The target is a 2Fe-2S ferredoxin-type domain-containing protein from Bdellovibrionales.

Target sequence: MPKVIIPQKNMTLDVEVGSNLMQVLLQAGLPVASSCDGDGICSMCRMKISGDVNPPELYEMDSLKRNKCEEGDRLSCQISITQDITVHTKYW

Starting nanobody (VHH), numbered sequentially along the chain: DVQLQASGGGSVQAGGSLRLSCVASQNIFATARSGWYRQVPGSQRERVALIVNNIKVYAGSVEGRFTISRDNAKNSIYLQMNNLKPEDSAVYYCRAESDSEYWGQGTQVTVSS

Structure prediction before any mutation:
């Protein structure tokens, strides 16, 4: 099972392949904000991700740019977990 | 009215293993946010491991050494604790949360160097 490593919270999650990153973080009790309910519009779920993940679609790239997100930010609601990853946010 | 009964604690040398069990009086672990917490006297309870649906969550200090599991047929959750260290000594509590929150009575784990 792939792992989500969360150094800021001293936590590690074992998740199923293909799991949505925002959803597994919420189920684990971590605060991940969203006003767009995971549709990739609001960028409140933004975070840095180390590891191999799905590339961003054009609408995610547009949302990140429109919301003035930092270089390298990803929207956790748009991440499908297939391998071990490490995540970091400014809002934890 | 759900009751949780924790067991399996004891004394062990560093490097040893213990398996904790928590039995519920009703079938609650299938749908509850369930897990293990531990407490040293004078400190807050700290989260050790959770199981939520198919997600297993571990404190970084126990990752790779502890494994949480669930057996819905026996209304039970377990914590397999391997490569135990003196800093793992604590009272371990099981917890289940759904509409209400339920705690077991605790089981003492003591790891000597």

Every structure and effect on binding described here is a computed prediction, and none has been measured.

## Variant 1: position 57

The mutation p.Val57Ile lengthens a binder side chain in CDR2 that rests against Leu13, on a target strand, and Ala28, on a target helix. Predicted affinity annotation: an improvement over the parent, which is the best design so far. Ile57 keeps the same partners, and its extra methylene probably fills the space between them better. This variant becomes the parent.

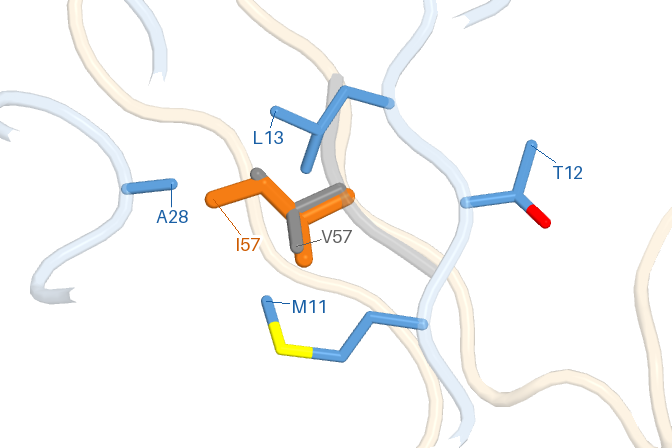
The p.Val57Ile site, with the old side chain in gray, the new one in orange, and target residues, including Leu13 and Ala28, in blue. Each close-up shows one of several predicted models, with close polar atoms joined by dashes; the discussion ignores those that don't recur across predictions.

## Variant 2: position 57

Next, p.Ile57Thr places a hydroxyl group where isoleucine meets the target's Leu13 and Ala28. When you put it into the binder, predicted affinity falls sharply. No reliable binding arrangement emerges. Threonine keeps the branch at the beta carbon, but these nonpolar neighbors probably offer its hydroxyl nothing to replace lost water. Ile57 stays.

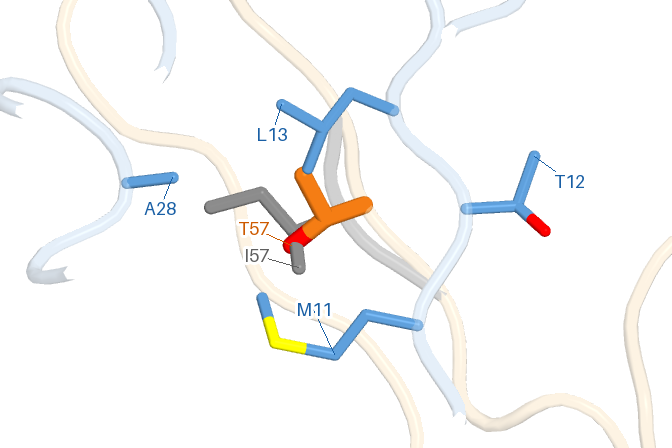
The p.Ile57Thr variant laid onto the parent's pose, near target Leu13 and Ala28.

## Variant 3: position 55

The binder's Ile55, also in CDR2, nestles against target Val15 and the helix residues Val24 and Gln27. Computationally, the binder carrying p.Ile55Arg binds far less favorably than the parent. Its placement on the target is uncertain. A long, charged side chain is probably hard to bury in this largely hydrophobic patch, and the mutation is dropped.

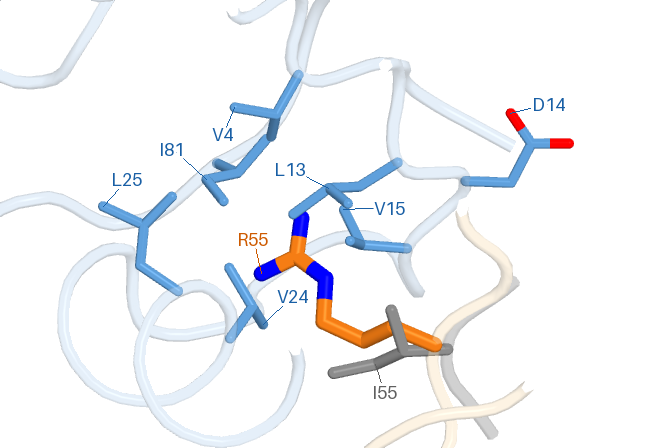
The p.Ile55Arg variant superimposed on the parent's pose, with target Leu13, Val15 and Val24.

## Variant 4: position 57

With p.Ile57Phe, an aromatic ring replaces the binder side chain lying against target Leu13 and Ala28. The predicted effect on affinity is a steep decline from the parent. The complex cannot be modelled with confidence. Phenylalanine is hydrophobic, but its rigid ring may be too bulky for the space, so Ile57 remains.

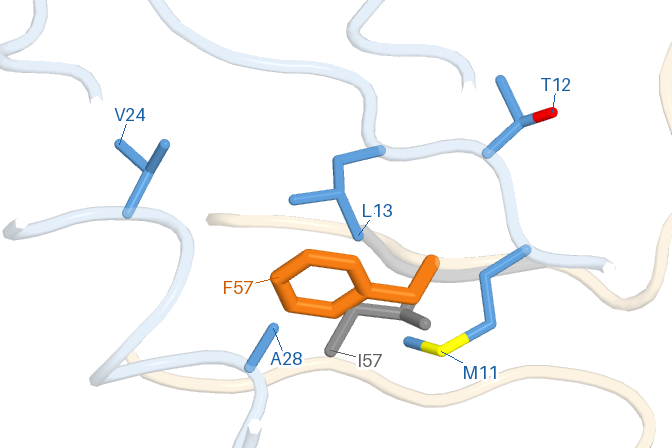
The p.Ile57Phe variant laid onto the parent's pose, beside target Leu13, Val24 and Ala28.

## Variant 5: position 59

Binder Ala59, in CDR2, only grazes the target's Asn10. When you introduce p.Ala59Arg, modelled affinity falls. Arg59 makes the same marginal contact, so the contacts do not explain the decline. It may simply bring charge and flexibility without finding a useful partner. The parent is unchanged.

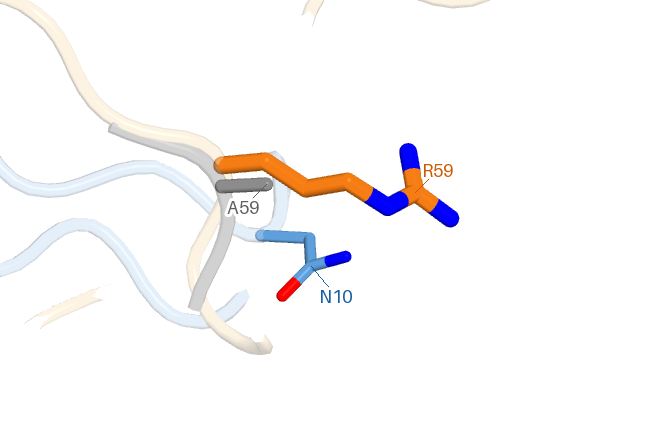
The p.Ala59Arg site next to target Asn10.

## Variant 6: position 55

The mutation p.Ile55Asn puts a small amide in place of the binder's contact with target Val15, Val24 and Gln27. In the prediction, this binder compares very unfavorably with the parent. It finds no dependable position on the target. Asparagine is uncharged, which suggests that losing nonpolar surface here is costly even without adding a charge. Ile55 is retained.

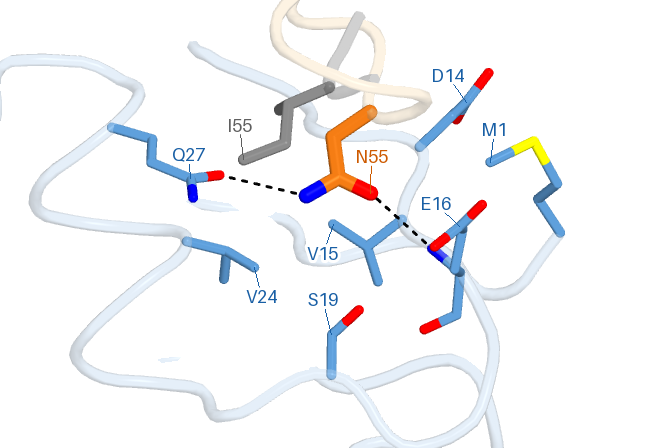
The p.Ile55Asn site among target Val15, Glu16, Val24 and Gln27.

## Variant 7: position 57

The mutation p.Ile57Leu swaps in an isomer, changing only the shape that the binder presents to target Leu13 and Ala28. Predicted affinity annotation: a large decline from the parent. No trustworthy complex is obtained. Valine and isoleucine both branch at the beta carbon, which favors an extended backbone, whereas leucine branches farther out. The site seems to need that early branch as well as hydrophobicity, and Ile57 stays.

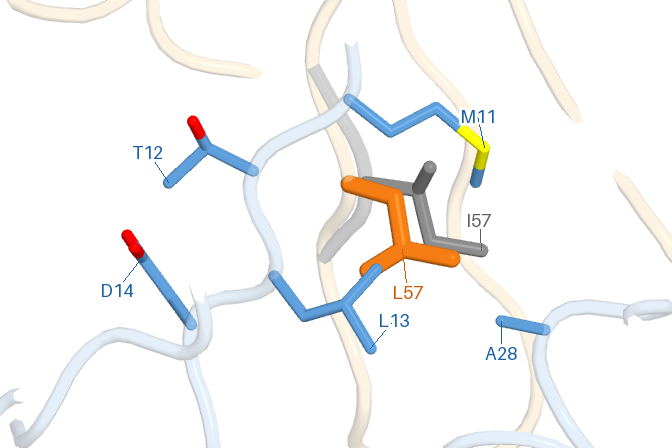
The p.Ile57Leu variant overlaid on the parent's pose, near target Leu13 and Ala28.

## Variant 8: position 58

In CDR2, binder Tyr58 forms a main-chain hydrogen bond with the backbone of target Thr12. When you put p.Tyr58Arg into the binder, expected affinity drops steeply. The binding mode becomes uncertain. Arginine could form the same backbone bond, so that contact alone cannot explain the loss. The ring may help hold this stretch of the binder in shape, and Tyr58 is kept.

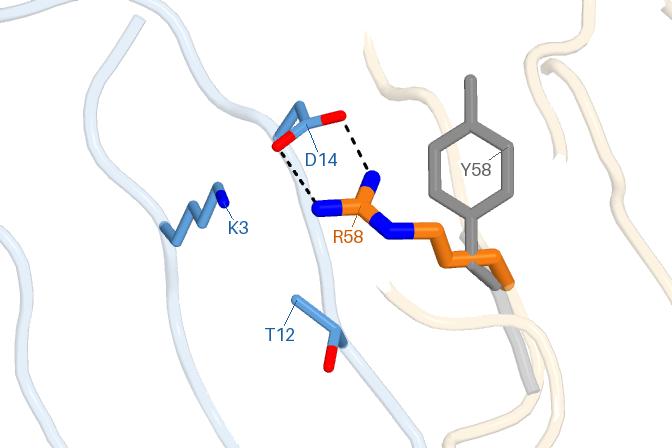
The p.Tyr58Arg site with target Lys3, Thr12 and Asp14.

## Variant 9: position 56

Binder Lys56, in CDR2, pairs backbone to backbone with target Asp14, and p.Lys56Gln removes its positive charge. Computationally, this variant binds much less favorably than the parent. It cannot be placed reliably, and the backbone contact offers no explanation. Glutamine may give up a loose attraction to the acidic Asp14 while adding nothing in return. The mutation is discarded.

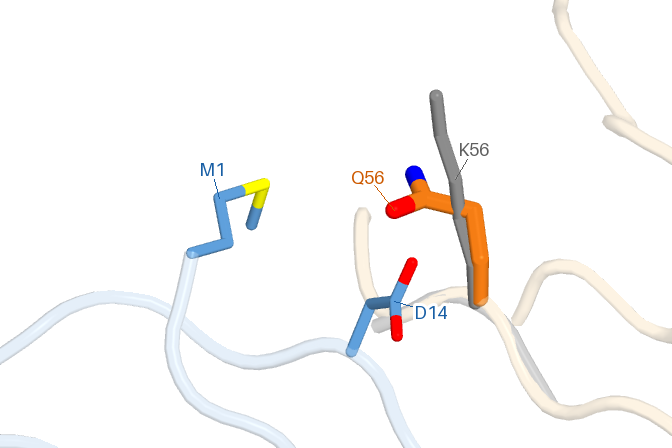
The p.Lys56Gln variant laid onto the parent's pose, beside target Met1 and Asp14.

## Variant 10: position 55

With p.Ile55Met, a flexible, unbranched side chain takes over the binder's contact with target Val15, Val24 and Gln27. Predicted affinity shows no real departure from the parent. Met55 keeps those partners and also reaches target Leu13 and Ala28, but binder Asn53 loses its hydrogen bond to Gln27. The gain and loss may cancel. This site seems to tolerate another nonpolar shape, although the parent keeps Ile55.

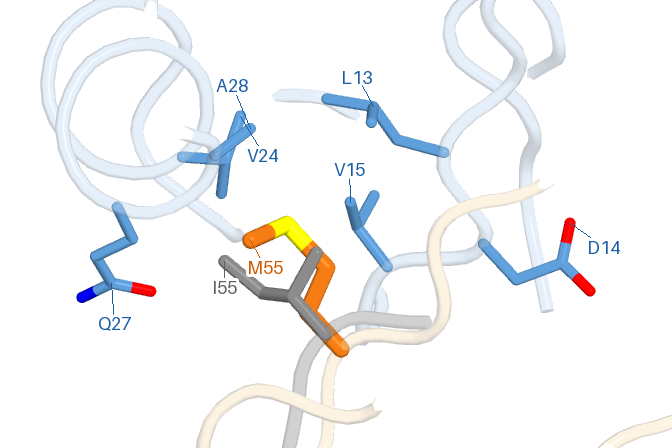
The p.Ile55Met site among target Leu13, Val15, Val24, Gln27 and Ala28.

## Variant 11: position 54

The binder's Asn54, in CDR2, lies against Glu16 in a target loop and hydrogen-bonds to it. When you introduce p.Asn54Arg, predicted affinity falls. Arg54 still touches Glu16 and replaces the hydrogen bond with a salt bridge. An exposed ion pair often gains little because water competes for both charges, and asparagine may suit the binder's turn better. Asn54 stays.

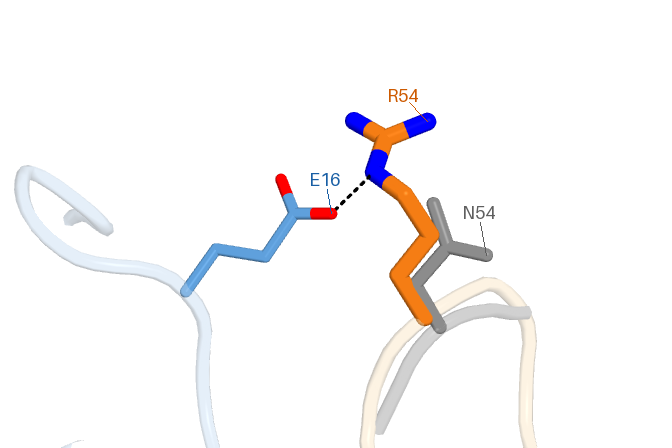
The p.Asn54Arg site facing target Glu16.

## Variant 12: position 56

The mutation p.Lys56Tyr places an aromatic ring on the binder residue whose backbone bonds to target Asp14. Computationally, the binder carrying it binds more favorably than the parent. Tyr56 preserves that bond and now leans against target Met1. A positive charge is evidently not essential here: the ring probably supplies a nonpolar contact that glutamine could not. This variant becomes the parent.

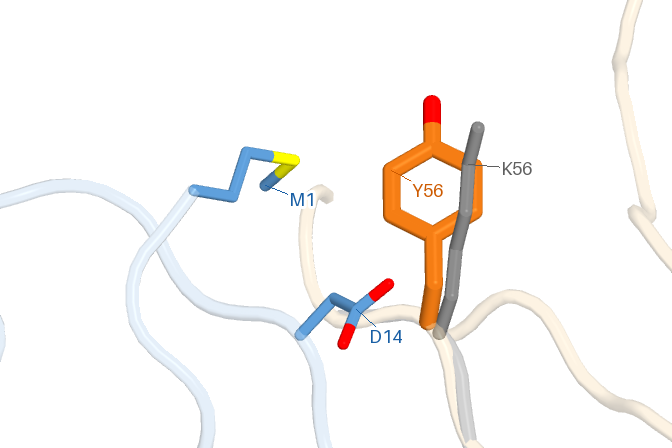
The p.Lys56Tyr site with target Met1 and Asp14.

## Variant 13: position 57

With p.Ile57Glu, a carboxylate takes the place of the binder's contact with target Leu13 and Ala28. Predicted affinity annotation: a severe decline from the parent. No convincing bound arrangement appears. Glutamate lacks the beta branch and would probably bury an unpaired charge, so Ile57 is retained.

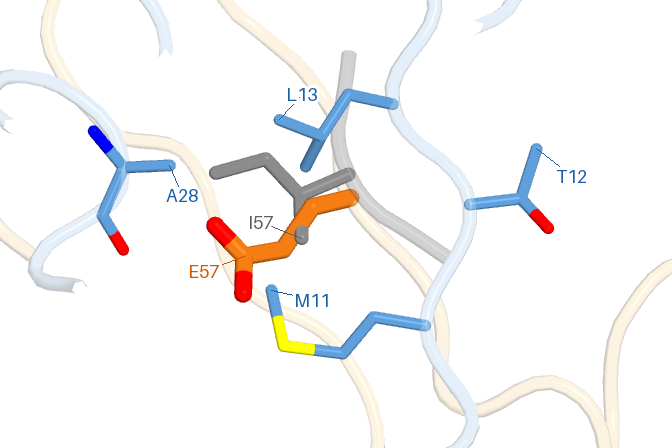
The p.Ile57Glu site near target Leu13 and Ala28.

## Variant 14: position 59

The mutation p.Ala59Trp greatly enlarges a binder residue that only brushes target Asn10. When you put it into the binder, modelled affinity rises. Trp59 settles against Met11 on the target strand. Its broad indole ring probably covers nonpolar surface that alanine cannot reach and arginine suits poorly. The new parent carries Ile57, Tyr56 and Trp59.

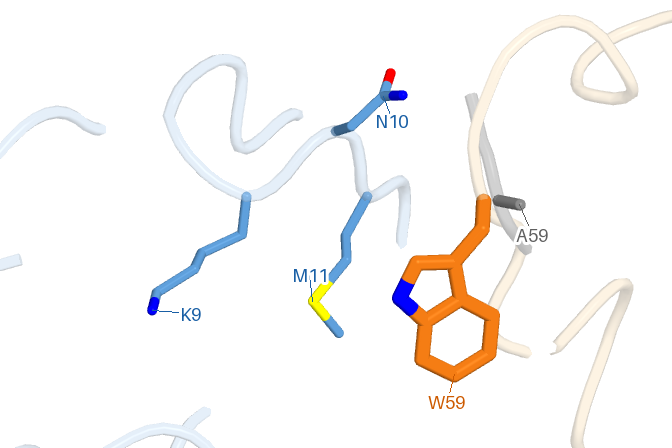
The p.Ala59Trp site beside target Lys9, Asn10 and Met11.

## Variant 15: position 59

Next, p.Trp59Leu replaces the binder's ring against target Met11 with a smaller aliphatic group. In the prediction, this variant binds less favorably than the parent. Leu59 loses the Met11 contact and only skims Asn10. Hydrophobicity alone appears insufficient without the reach and flat face of tryptophan, so Trp59 stays.

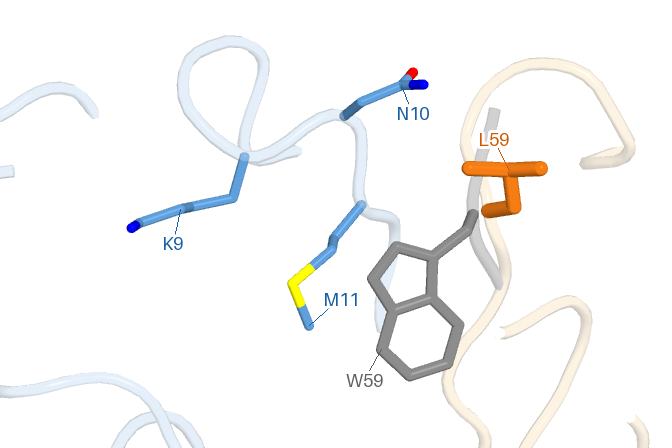
The p.Trp59Leu site with target Lys9, Asn10 and Met11.

## Variant 16: position 52

Binder Val52, in CDR2, makes only glancing contact with target Gln27, and p.Val52Leu extends it. The predicted effect on affinity is a decline from the parent. Leu52 gains contact with target Ala28, but the binder loses hydrogen bonds from Arg33 to the Gln27 backbone, from Asn53 to Gln27 and from Asn54 to Glu16. The larger side chain probably nudges the loop out of position. Val52 is kept.

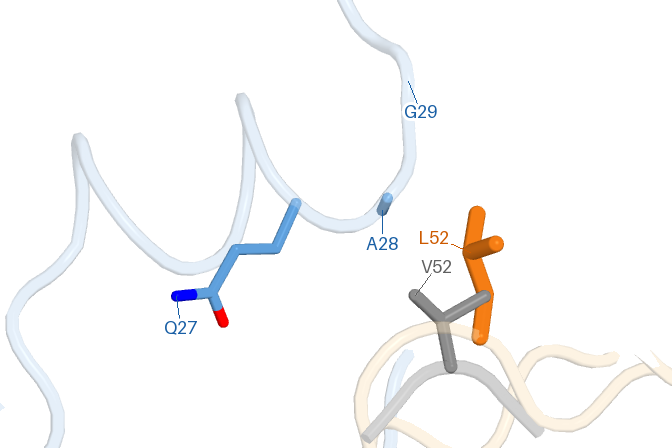
The p.Val52Leu site near target Gln27, Ala28 and Gly29.

## The resulting design

The best design is variant 14, which combines p.Val57Ile, p.Lys56Tyr and p.Ala59Trp. It is predicted to bind far better than the starting nanobody, with a confidently modelled interface.

Final sequence: DVQLQASGGGSVQAGGSLRLSCVASQNIFATARSGWYRQVPGSQRERVALIVNNIYIYWGSVEGRFTISRDNAKNSIYLQMNNLKPEDSAVYYCRAESDSEYWGQGTQVTVSS

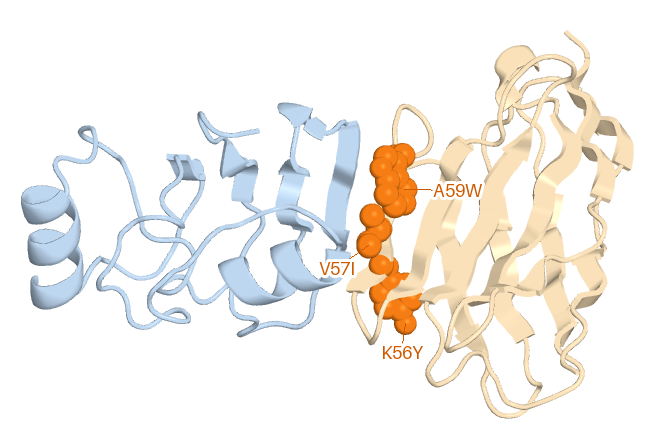
The whole final complex, with the target in pale blue, the binder in pale orange and the side chains that differ from the start as orange spheres.

## What this target wants

The predictions favor a binder that runs alongside the target's strand, with the backbones of binder residues 56, 58 and 60 bonding to target Asp14, Thr12 and Asn10. Between that strand and the helix, binder position 57 prefers a nonpolar, beta-branched side chain, with isoleucine best among those tried. Position 55 accepts isoleucine or methionine against target Val15, Val24 and Gln27. Aromatic residues are favored nearby: Tyr56 against target Met1, Trp59 against target Met11, and the original Tyr58.

The favored design also keeps its polar contacts: binder Arg33 and Asn53 with target Gln27, Asn54 with Glu16, and framework Glu63 in a salt bridge with Lys3. Of these binder residues, only Asn54 was varied.

The predictions argue against polar or charged residues at binder positions 55 and 57, leucine or phenylalanine at 57, glutamine at 56, and arginine at 54, 58 or 59. They also disfavor trading Trp59 or Val52 for leucine. At 52, the added contact comes at the expense of the surrounding hydrogen bonds.